Designing a nanobody against an alphaproteobacterial tRNA methyltransferase

This site on tRNA (cytidine(34)-2'-O)-methyltransferase from Alphaproteobacteria poses a problem of mixed chemistry. It consists mostly of loops, where prolines and other nonpolar residues lie among charged side chains and exposed peptide groups. A binder has to cover the greasy surfaces while replacing the hydrogen bonds that the polar groups would otherwise make with water.

The target sequence is: MPAPVEIALYEPDIPQNTGAVMRTVACLDVALHIIEPCGFVLSDARMRRSGMDYLDHLVMTRHASWTGFRDSLGDRRLVLLTTAAETRLPAFRFRPGDMLLFGRESAGVPENVHAAADAQVRIPLAPGTRSLNLAASAAMVLATALGQLGAYPGEPDIP

The starting binder, a 120-residue nanobody (VHH), is: QVQLVESGGGMVQPGGSLRLSCAASGFNFGDAMMSWVRRAPGKGPEWVSTIFWRGSYKSYADSVKGRFTISRDNAKNTLYLQMNSLKPEDTALYYCATRVYDGTRYRTHWGQGTQVTVSS

The two are predicted to dock like this:
Amino acid sequence: MPAPVEIALYEPDIPQNTGAVMRTVACLDVALHIIEPCGFVLSDARMRRSGMDYLDHLVMTRHASWTGFRDSLGDRRLVLLTTAAETRLPAFRFRPGDMLLFGRESAGVPENVHAAADAQVRIPLAPGTRSLNLAASAAMVLATALGQLGAYPGEPDIP
Amino acid sequence: QVQLVESGGGMVQPGGSLRLSCAASGFNFGDAMMSWVRRAPGKGPEWVSTIFWRGSYKSYADSVKGRFTISRDNAKNTLYLQMNSLKPEDTALYYCATRVYDGTRYRTHWGQGTQVTVSS
């Protein structure tokens, strides 16, 4: 069965971070959504020239706008990862079908996107420290969600 | 207690159609993401299709896109799979599956399956 959660990146602006997220989700069999515009050119040819062999396993959807992405959600709960959230990752309970949204590295998400989230969660960090890299944040949140949902790759619960 | 009971399997010739059903009880079906999974002889399980709890999102494996349609009736707690243009490679034991929270963690549940055999 495909993973019960998916990752969405809102207008990502650092290509190395997006590439690291792509590798993580491809290896974990998780679908990725890119909400354009990106702060860089996202092309299949450029990514393949850099030797990203995992691209053949990547399930990725590019959305031309926030509105197009929002309209595509249907039933899915939108879970925003933001340092502004009061709910801490260890206390957050994920659900099958959750769409896990991450903001821009430079600026997070605009207020209308923040207001559209059904739930918000933060990774608690030591006081006085900088925010985590986007790819590290996505990996930590995804690991927590897959652990809670029993949804790491493999077939331990399927006949 | 979670129960999933598949039915509607049988033998058909290539190009034929079948409609599978899955009767569900013991959990809130209206809140559940439901899937069909199949296991062909001598092979591991293969995911077929998933439908979200309100039916607005459906997804299919590439091998069945355009031929199979997943649907649900939340009033009857029943999941369906309409299978058209069946091929010999669709021969398998078909299971419905879901993840249900047991108060501590999510656990995957599936039924006993229903056999679909496609042969000339």
């Amino acid at each position: 069965m495909p993973a019960p959660v998916e990752i969405a990146l809102y207008e990502p602006d650092i290509p190395q971070n997006t590439g690291a997220v792509m590798r993580t989700v491809a290896c974990l069999d998780v679908a990725l959504h890119i909400i354009e515009p990106c702060g860089f050119v996202l092309s299949d040819a450029r990514m393949r020239r850099s030797g990203m062999d995992y691209l053949d396993h990547l399930v990725m959807t590019r959305h031309a706008s926030w509105t197009g992405f929002r309209d595509s959600l249907g039933d899915r709960r939108l879970v925003l990862l933001t340092t502004a959230a009061e709910t801490r990752l260890p206390a957050f309970r994920f659900r099958p079908g959750d769409m896990l949204l991450f903001g821009r590295e430079s600026a997070g998400v605009p207020e209308n996107v923040h207001a559209a989230a059904d739930a918000q969660v933060r990774i608690p960090l030591a006081p006085g420290t900088r925010s985590l890299n986007l790819a590290a944040s996505a990996a930590m949140v995804l690991a927590t969600a897959l652990g809670q949902l029993g949804a790491y790759p493999g077939e331990p619960d399927i006949p | 207690q979670v129960q999933l009971v598949e039915s509607g399997g049988g033998m058909v010739q290539p190009g034929g159609s079948l409609r599978l059903s899955c009767a569900a009880s013991g959990f809130n079906f209206g809140d559940a993401m439901m899937s069909w999974v199949r296991r062909a002889p001598g092979k591991g399980p293969e995911w077929v299709s998933t439908i979200f709890w309100r039916g607005s999102y459906k997804s299919y494996a590439d091998s069945v896109k355009g031929r199979f349609t997943i649907s649900r009736d939340n009033a009857k707690n029943t999941l369906y799979l309409q299978m058209n243009s069946l091929k010999p490679e669709d021969t398998a034991l078909y299971y419905c599956a879901t993840r249900v929270y047991d108060g501590t963690r999510y656990r995957t549940h599936w039924g006993q399956g229903t056999q679909v055999t496609v042969s000339s």

However believable they look, the structures and binding effects described here are all computed, and none is measured. Residues are numbered sequentially along each chain, with no antibody numbering scheme.

At the start, the binder's CDR2 loop meets the target around Asp75, while Met33 in CDR1 rests on target Pro4 and Pro96. CDR3 reaches the same prolines along with target Arg93 and Leu149, and the framework touches both ends of the target chain. Every swap is made in the binder, and each design is built on and compared with the running best, initially the starting nanobody.

1. Asp31Glu and Met33Trp, both in CDR1, give a far poorer predicted binder. Asp31 has no lasting contact with the target beforehand, whereas Met33 lies against target Pro4 and Pro96. The altered nanobody cannot be placed reliably, so there are no new contacts to interpret and neither swap can be singled out. The start remains the running best.

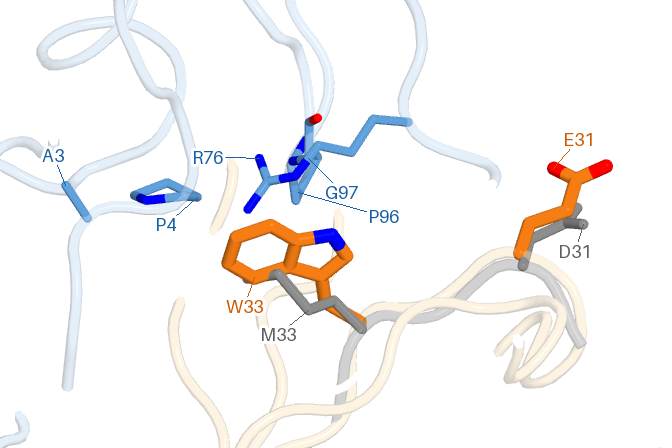
Met33Trp and Asp31Glu are shown with the old side chains in gray, the new ones in orange, and target Ala3, Pro4, Arg76, Pro96 and Gly97 in blue. Each close-up shows one of several predicted models, with close polar atoms joined by dashes; a bond that most other predictions lack is treated as absent in the text.

2. Met33Trp paired with Phe52Gly in CDR2 makes a better predicted binder. Trp33 keeps target Pro96, leaves Pro4 and takes over Arg76 and Gly97 from the binder's Phe52. Gly52 only grazes target Asp75, but the backbones of binder Trp53 and Tyr57 now hydrogen-bond to that aspartate, and Tyr57 also leans on it. Removing the phenyl ring plausibly makes room for the indole and lets CDR2 settle closer, although neither swap is tested alone. Both enter the running best.

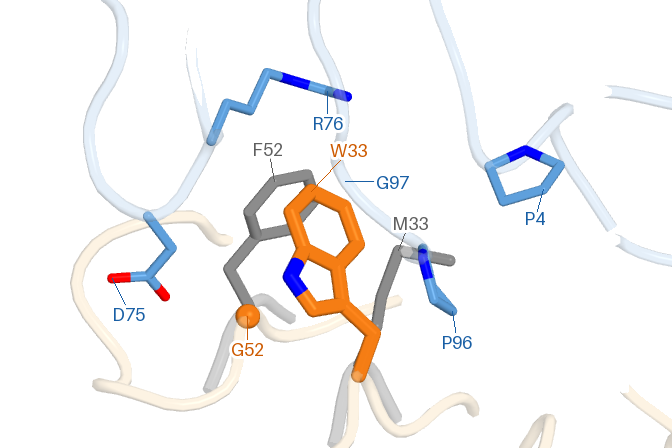
Met33Trp and Phe52Gly are shown with target Pro4, Asp75, Arg76, Pro96 and Gly97.

3. With Arg54Asn in CDR2 and Tyr101Gln in CDR3, the design is a far poorer predicted binder. Asn54 still touches target Asp75 and bonds to it through the main chain, but lacks the arginine's salt bridge to Asp75 and hydrogen bond to the target's Gly74 backbone. Gln101 gives up the tyrosine's contact with target Arg93. Binder Gly55 and Ser56 also lose their backbone bonds to Asp75, and Trp33 leaves target Pro96. This suggests a general loosening that cannot be assigned to either swap, and both are dropped.

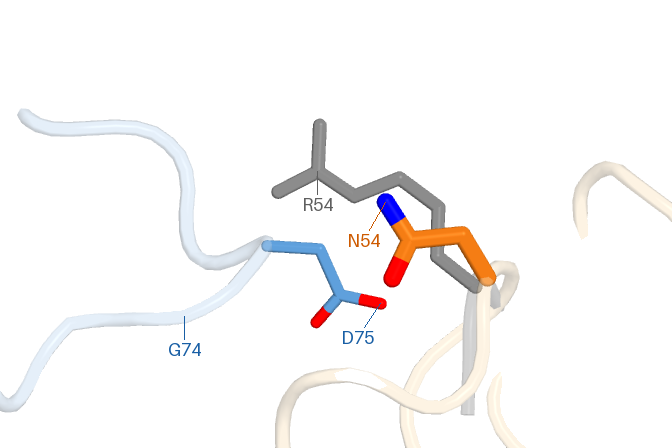
Arg54Asn is shown with target Gly74 and Asp75.

4. Combining Arg54Phe with Tyr106Trp in CDR3 yields a much poorer predicted binder. In the running best, Tyr106 lies against target Arg95, Pro96 and Leu149, hydrogen-bonds to the backbone of Phe94 and pairs main chain to main chain with Gln148. No dependable complex emerges after the swaps. Tryptophan is bulkier and lacks the hydroxyl, while phenylalanine cannot form Arg54's salt bridge, so either could contribute. Neither is kept.

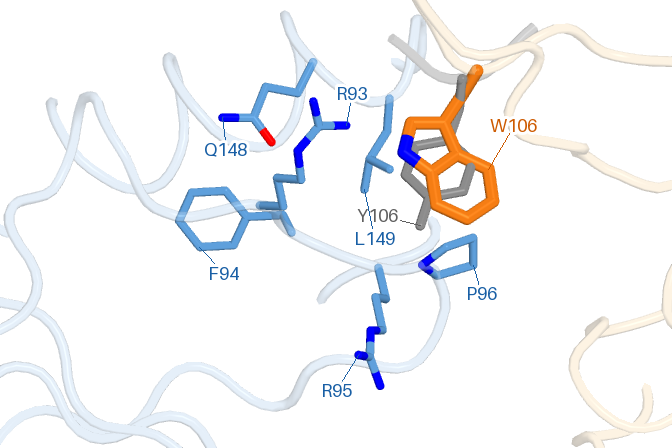
Tyr106Trp is shown with target Arg93, Phe94, Arg95, Pro96, Gln148 and Leu149.

5. Arg99Tyr, alone in CDR3, produces a far poorer predicted binder. Arg99 rests on target Pro4 and hydrogen-bonds to the backbone of target Leu149, whereas the tyrosine design finds no convincing placement. A long, flexible side chain tipped with hydrogen-bond donors probably reaches that backbone in a way a rigid ring cannot. The running best keeps Arg99.

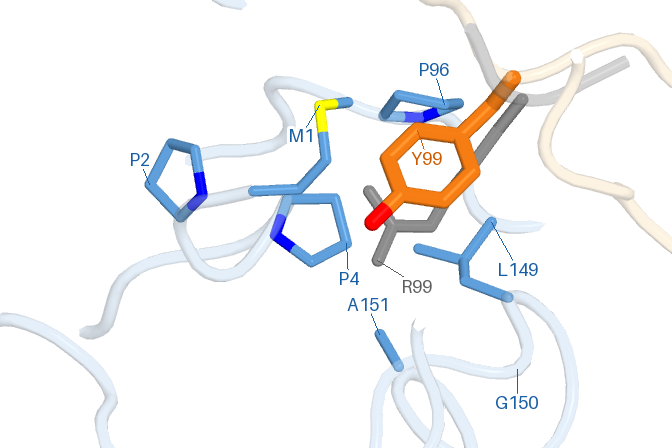
Arg99Tyr is shown with target residues including Pro4, Pro96, Leu149 and Gly150.

6. The Tyr106Pro design is a far poorer predicted binder. Its position on the target is uncertain, so any explanation rests on the old contacts. Proline removes the ring that covers target Arg95, Pro96 and Leu149, along with the hydroxyl that reaches Phe94. It also restricts the main chain and has no amide hydrogen, which may upset the backbone pairing with target Gln148. Tyr106 stays.

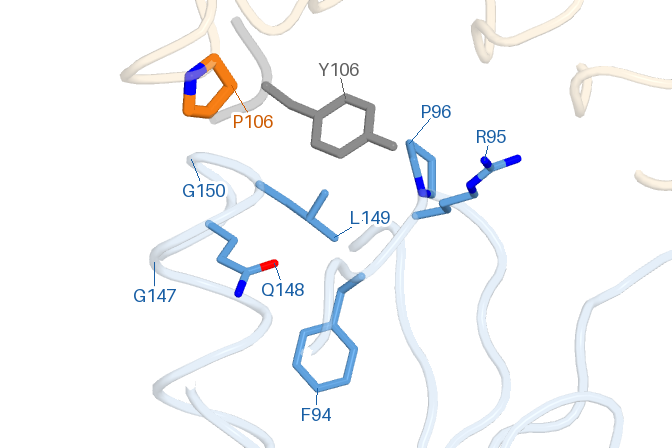
Tyr106Pro is shown with target residues including Phe94, Arg95, Pro96, Gln148 and Leu149.

7. Arg54Tyr leaves the nanobody about as good a predicted binder as the running best. Tyr54 preserves the packing and main-chain hydrogen bond to target Asp75, but loses the salt bridge and the bond to target Gly74. In the framework, Arg39 also loses its bond to the backbone of target Ile158. Positive charge at position 54 therefore seems dispensable, at least when the replacement still lies against the aspartate. With no gain, Arg54 is retained.

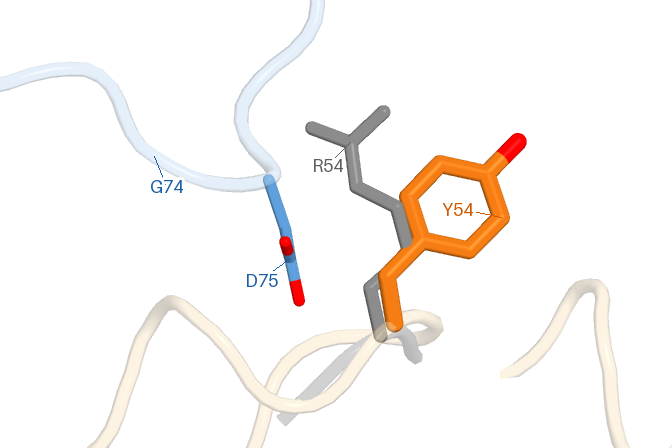
Arg54Tyr is shown beside target Gly74 and Asp75.

8. Trp33Met together with Gly52Tyr gives a poorer predicted binder. The arrangement resembles the start, with Met33 on target Pro4 and Pro96 and the ring at position 52 on target Asp75, Arg76 and Gly97. Binder Trp53 gains contact with Gly97, and Trp110 bonds to the backbone of target Asp157. However, the backbones of binder Trp53 and Tyr57 release Asp75, and Arg39 loses its bond to target Pro159. This supports the idea that a large residue at 33 with a tiny one at 52 lets CDR2 close around the aspartate, and the running best keeps that pairing.

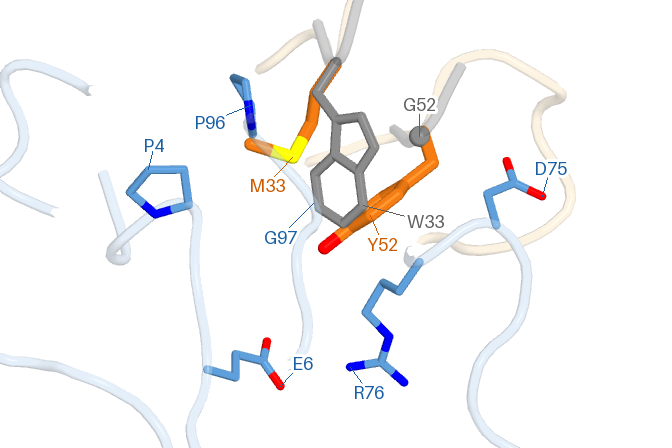
Trp33Met and Gly52Tyr are shown with target Pro4, Glu6, Asp75, Arg76, Pro96 and Gly97.

9. The CDR3 swaps Arg99Phe and Tyr101Pro make a much poorer predicted binder. No trustworthy bound arrangement is found. Phenylalanine cannot supply Arg99's hydrogen bond to target Leu149, and proline removes the ring that meets target Arg93 while constraining the loop. The result fits design 5 in suggesting that aromatics do not suit position 99, though the proline may share the blame. Both are discarded.

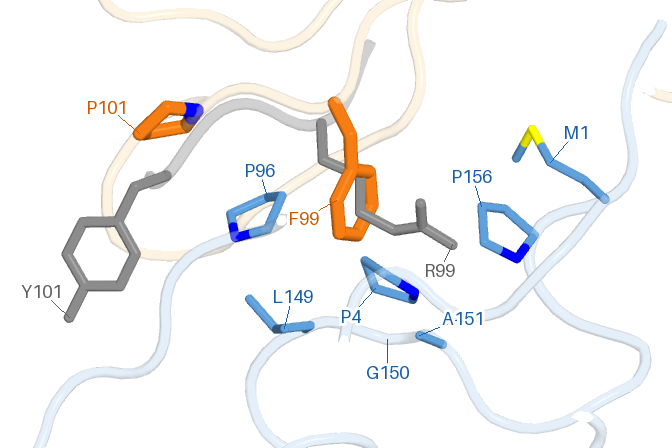
Arg99Phe and Tyr101Pro are shown with target residues including Pro4, Pro96, Leu149 and Pro156.

10. With Trp53Tyr in CDR2, the nanobody is a better predicted binder. The main-chain bond from position 53 to target Asp75 survives, while the side chain trades contact with target Arg95 for contact with Asp75 and a hydrogen bond to the backbone of target Pro96. Binder Tyr57 loses a hydrogen bond to target Arg76. A smaller side chain with a polar tip may fit better between these target loops, and Tyr53 joins the running best.

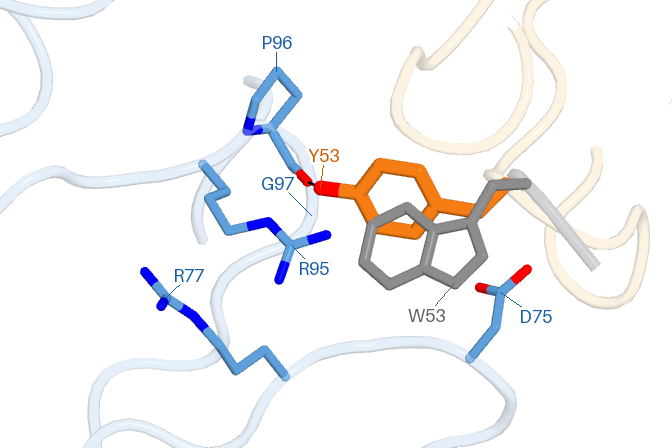
Trp53Tyr is shown with target Asp75, Arg77, Arg95, Pro96 and Gly97.

11. Arg54Lys results in a poorer predicted binder. In the current running best, Arg54 lies against target Asp75 and bonds to it through the main chain, with no salt bridge. Lysine keeps only the main-chain bond, and binder Tyr106 loses its packing against target Phe94. New framework contacts, from Tyr95 to target Ile158 and from Trp110 to the backbone of target Asp157, do not compensate. Taken with the tolerated tyrosine, this suggests that a flat group against Asp75 matters more than charge alone. Arg54 stays.

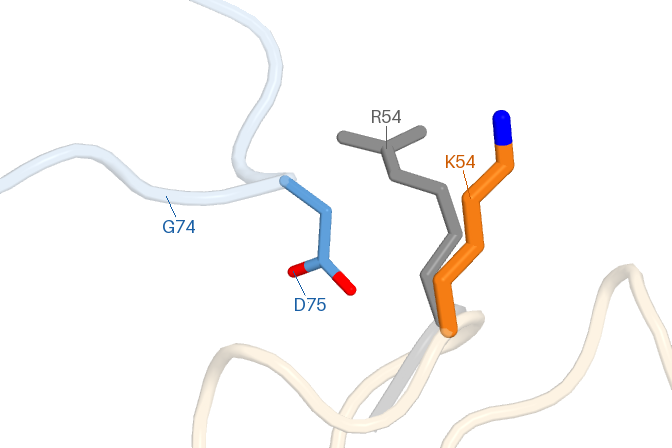
Arg54Lys is shown with target Gly74 and Asp75.

12. Asp31Tyr in CDR1 makes a far poorer predicted binder. The aspartate has no consistent partner, whereas the tyrosine meets target Met1, Pro2 and Ala3, and the whole nanobody sits differently. The added ring may favor another, less suitable docking arrangement, so new contacts need not mean progress. The swap is rejected.

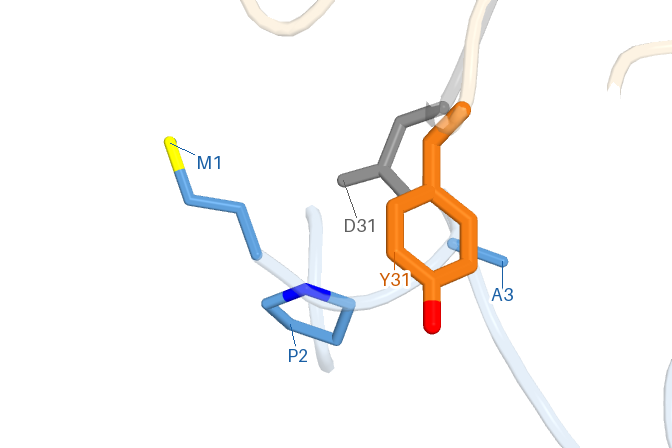
Asp31Tyr is shown with target Met1, Pro2 and Ala3, with the old binder laid onto the new pose.

13. The design carrying Asn28Thr in CDR1 and Ser56Thr in CDR2 is a poorer predicted binder. Position 28 has no stable target contact in either form, and Thr56 reproduces the serine's hydrogen bonds to the side chain and backbone of target Asp75. Binder Thr108 loses touch with target Pro156, but the contacts at the swapped positions do not explain the decline. Neither swap is carried forward.

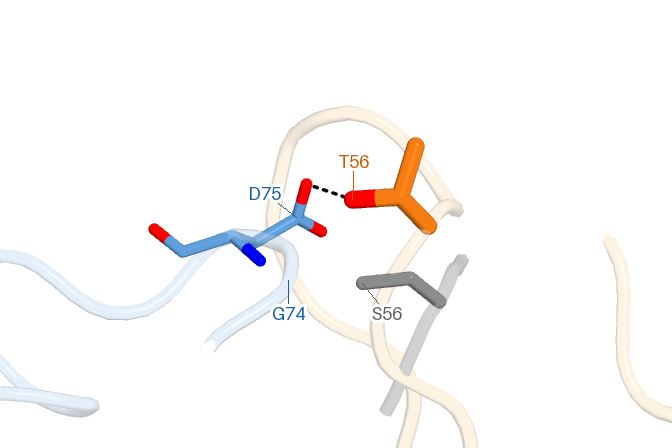
Ser56Thr is shown with target Gly74 and Asp75.

14. Asp31Glu on its own gives a better predicted binder. Neither acid holds a steady contact with the target, so the contacts offer no explanation. Glu31 enters the running best, which now contains both swaps from design 1. That earlier design still has Phe52 and Trp53, which suggests that the value of these CDR1 swaps depends on their CDR2 neighbors.

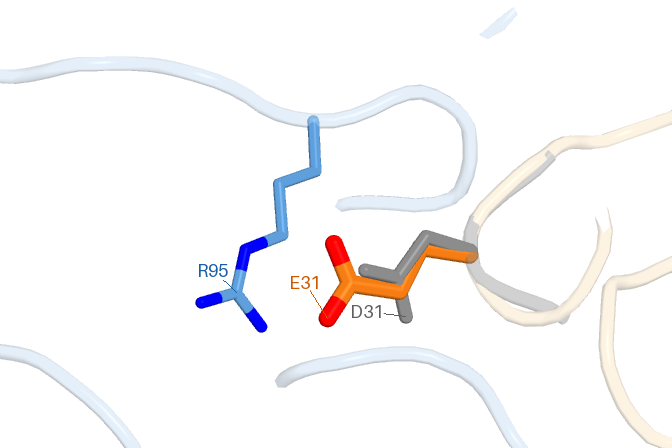
Asp31Glu is shown with target Arg95.

15. Ser56Thr by itself yields a far poorer predicted binder. The hydroxyl still bonds to the side chain and backbone of target Asp75, but position 56 loses its own main-chain bond to that residue. Binder Tyr101 also parts from target Gln148, while Trp110 gains contact with target Asp157. Here the cost belongs to threonine alone, perhaps because its extra methyl group is awkward in a closely fitted turn. Ser56 is kept.

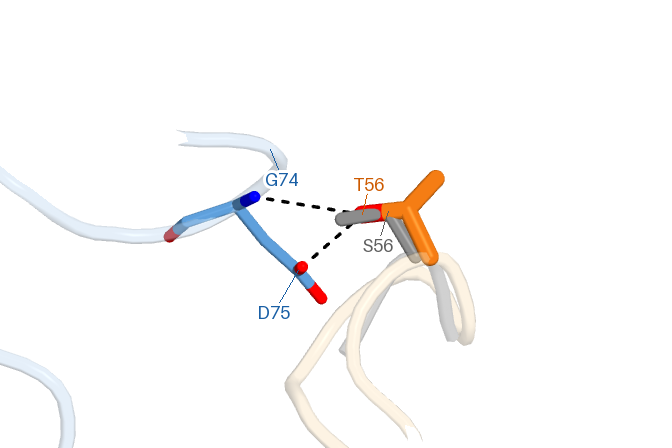
Ser56Thr is shown beside target Gly74 and Asp75.

16. Tyr53Gln in CDR2 with Asp102Glu in CDR3 produces a better predicted binder. In the preceding running best, Tyr53 merely rests against target Asp75, whereas Gln53 also hydrogen-bonds to its backbone. Binder Trp33 now touches Asp75, and Arg54 recovers its salt bridge there and its bond to target Gly74. Position 102 has no lasting target contact before or after. A tighter network around the aspartate is the likely reason, although the glutamine's share is not isolated. Both swaps enter the running best.

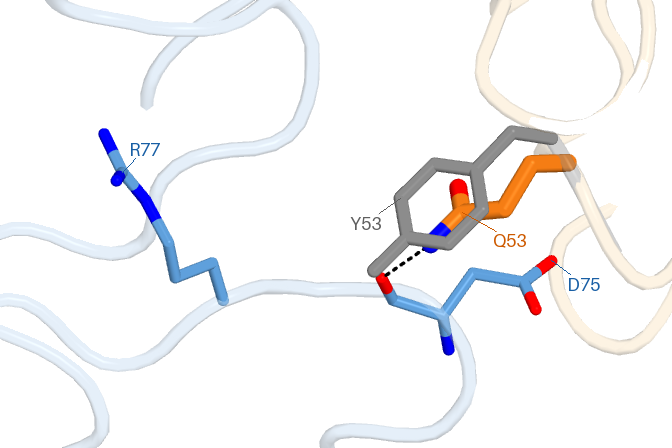
Tyr53Gln is shown with target Asp75 and Arg77.

17. Ser56Thr combined with Tyr101Pro makes a poorer predicted binder. Thr56 retains the serine's hydrogen bonds to target Asp75 this time, so a broken bond cannot be a general explanation for the threonine results. Pro101 gives up the tyrosine's contacts with target Arg93 and Gln148, and binder Tyr106 loses packing against target Phe94 and Gln148. A looser CDR3 may contribute, but the effects of the swaps cannot be separated. Neither is adopted.

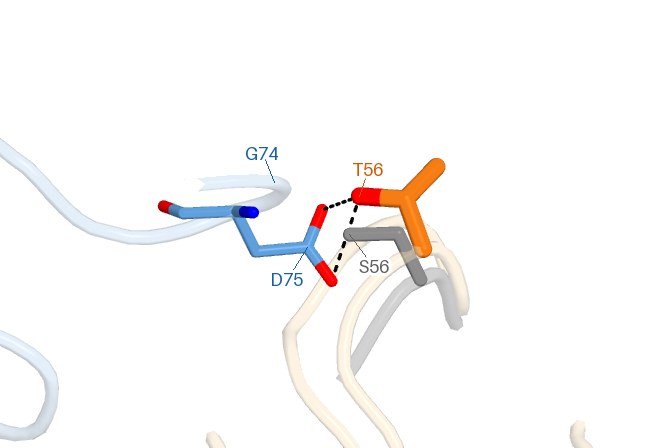
Ser56Thr is shown next to target Gly74 and Asp75.

Design 16 is the best overall and a far better predicted binder than the start, with a confidently modelled interface. Its net changes are Asp31Glu, Met33Trp, Phe52Gly, Trp53Gln and Asp102Glu.

Its sequence is: QVQLVESGGGMVQPGGSLRLSCAASGFNFGEAWMSWVRRAPGKGPEWVSTIGQRGSYKSYADSVKGRFTISRDNAKNTLYLQMNSLKPEDTALYYCATRVYEGTRYRTHWGQGTQVTVSS

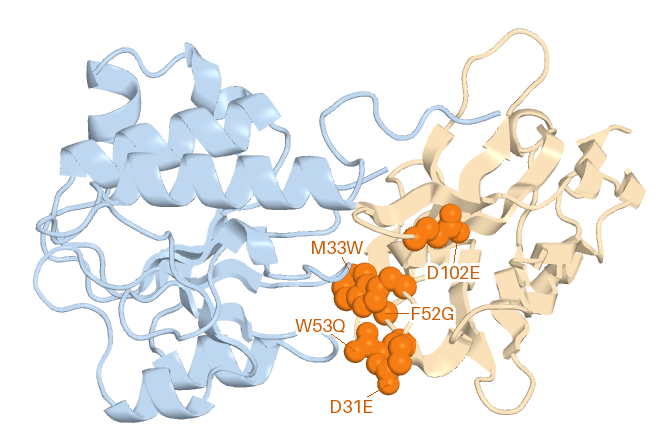
The whole final complex is shown with the target in pale blue, the binder in pale orange, and the side chains that differ from the start as orange spheres.

The predictions favor a binder that surrounds target Asp75 with hydrogen bonds from CDR2 residues 53 to 57, using main chain as well as side chains. They prefer glycine at 52 paired with tryptophan at 33, whose ring covers target Asp75, Arg76, Pro96 and Gly97. Position 53 does best with a polar-tipped side chain smaller than tryptophan, and position 56 with serine. Position 54 accepts arginine or tyrosine, both of which lie against the aspartate. Glutamate is favored at 31 for no visible reason, while the value of Glu102 alone is unknown.

In CDR3, the predictions favor Arg99 reaching the backbone of target Leu149, and Tyr106 combining ring packing with hydrogen bonds to the target backbone at Phe94 and Gln148. Tyr101 on target Arg93 and Gln148 also looks worth keeping, though it is never swapped alone. Framework residues Val37, Arg39, Pro45, Trp47 and Trp110 hold the ends of the target chain, and their preferences are untested. For predicted binding, the choices to avoid are an aromatic at 99, proline at 106, threonine at 56, lysine at 54, tyrosine at 31, and a return to methionine at 33 with a ring at 52.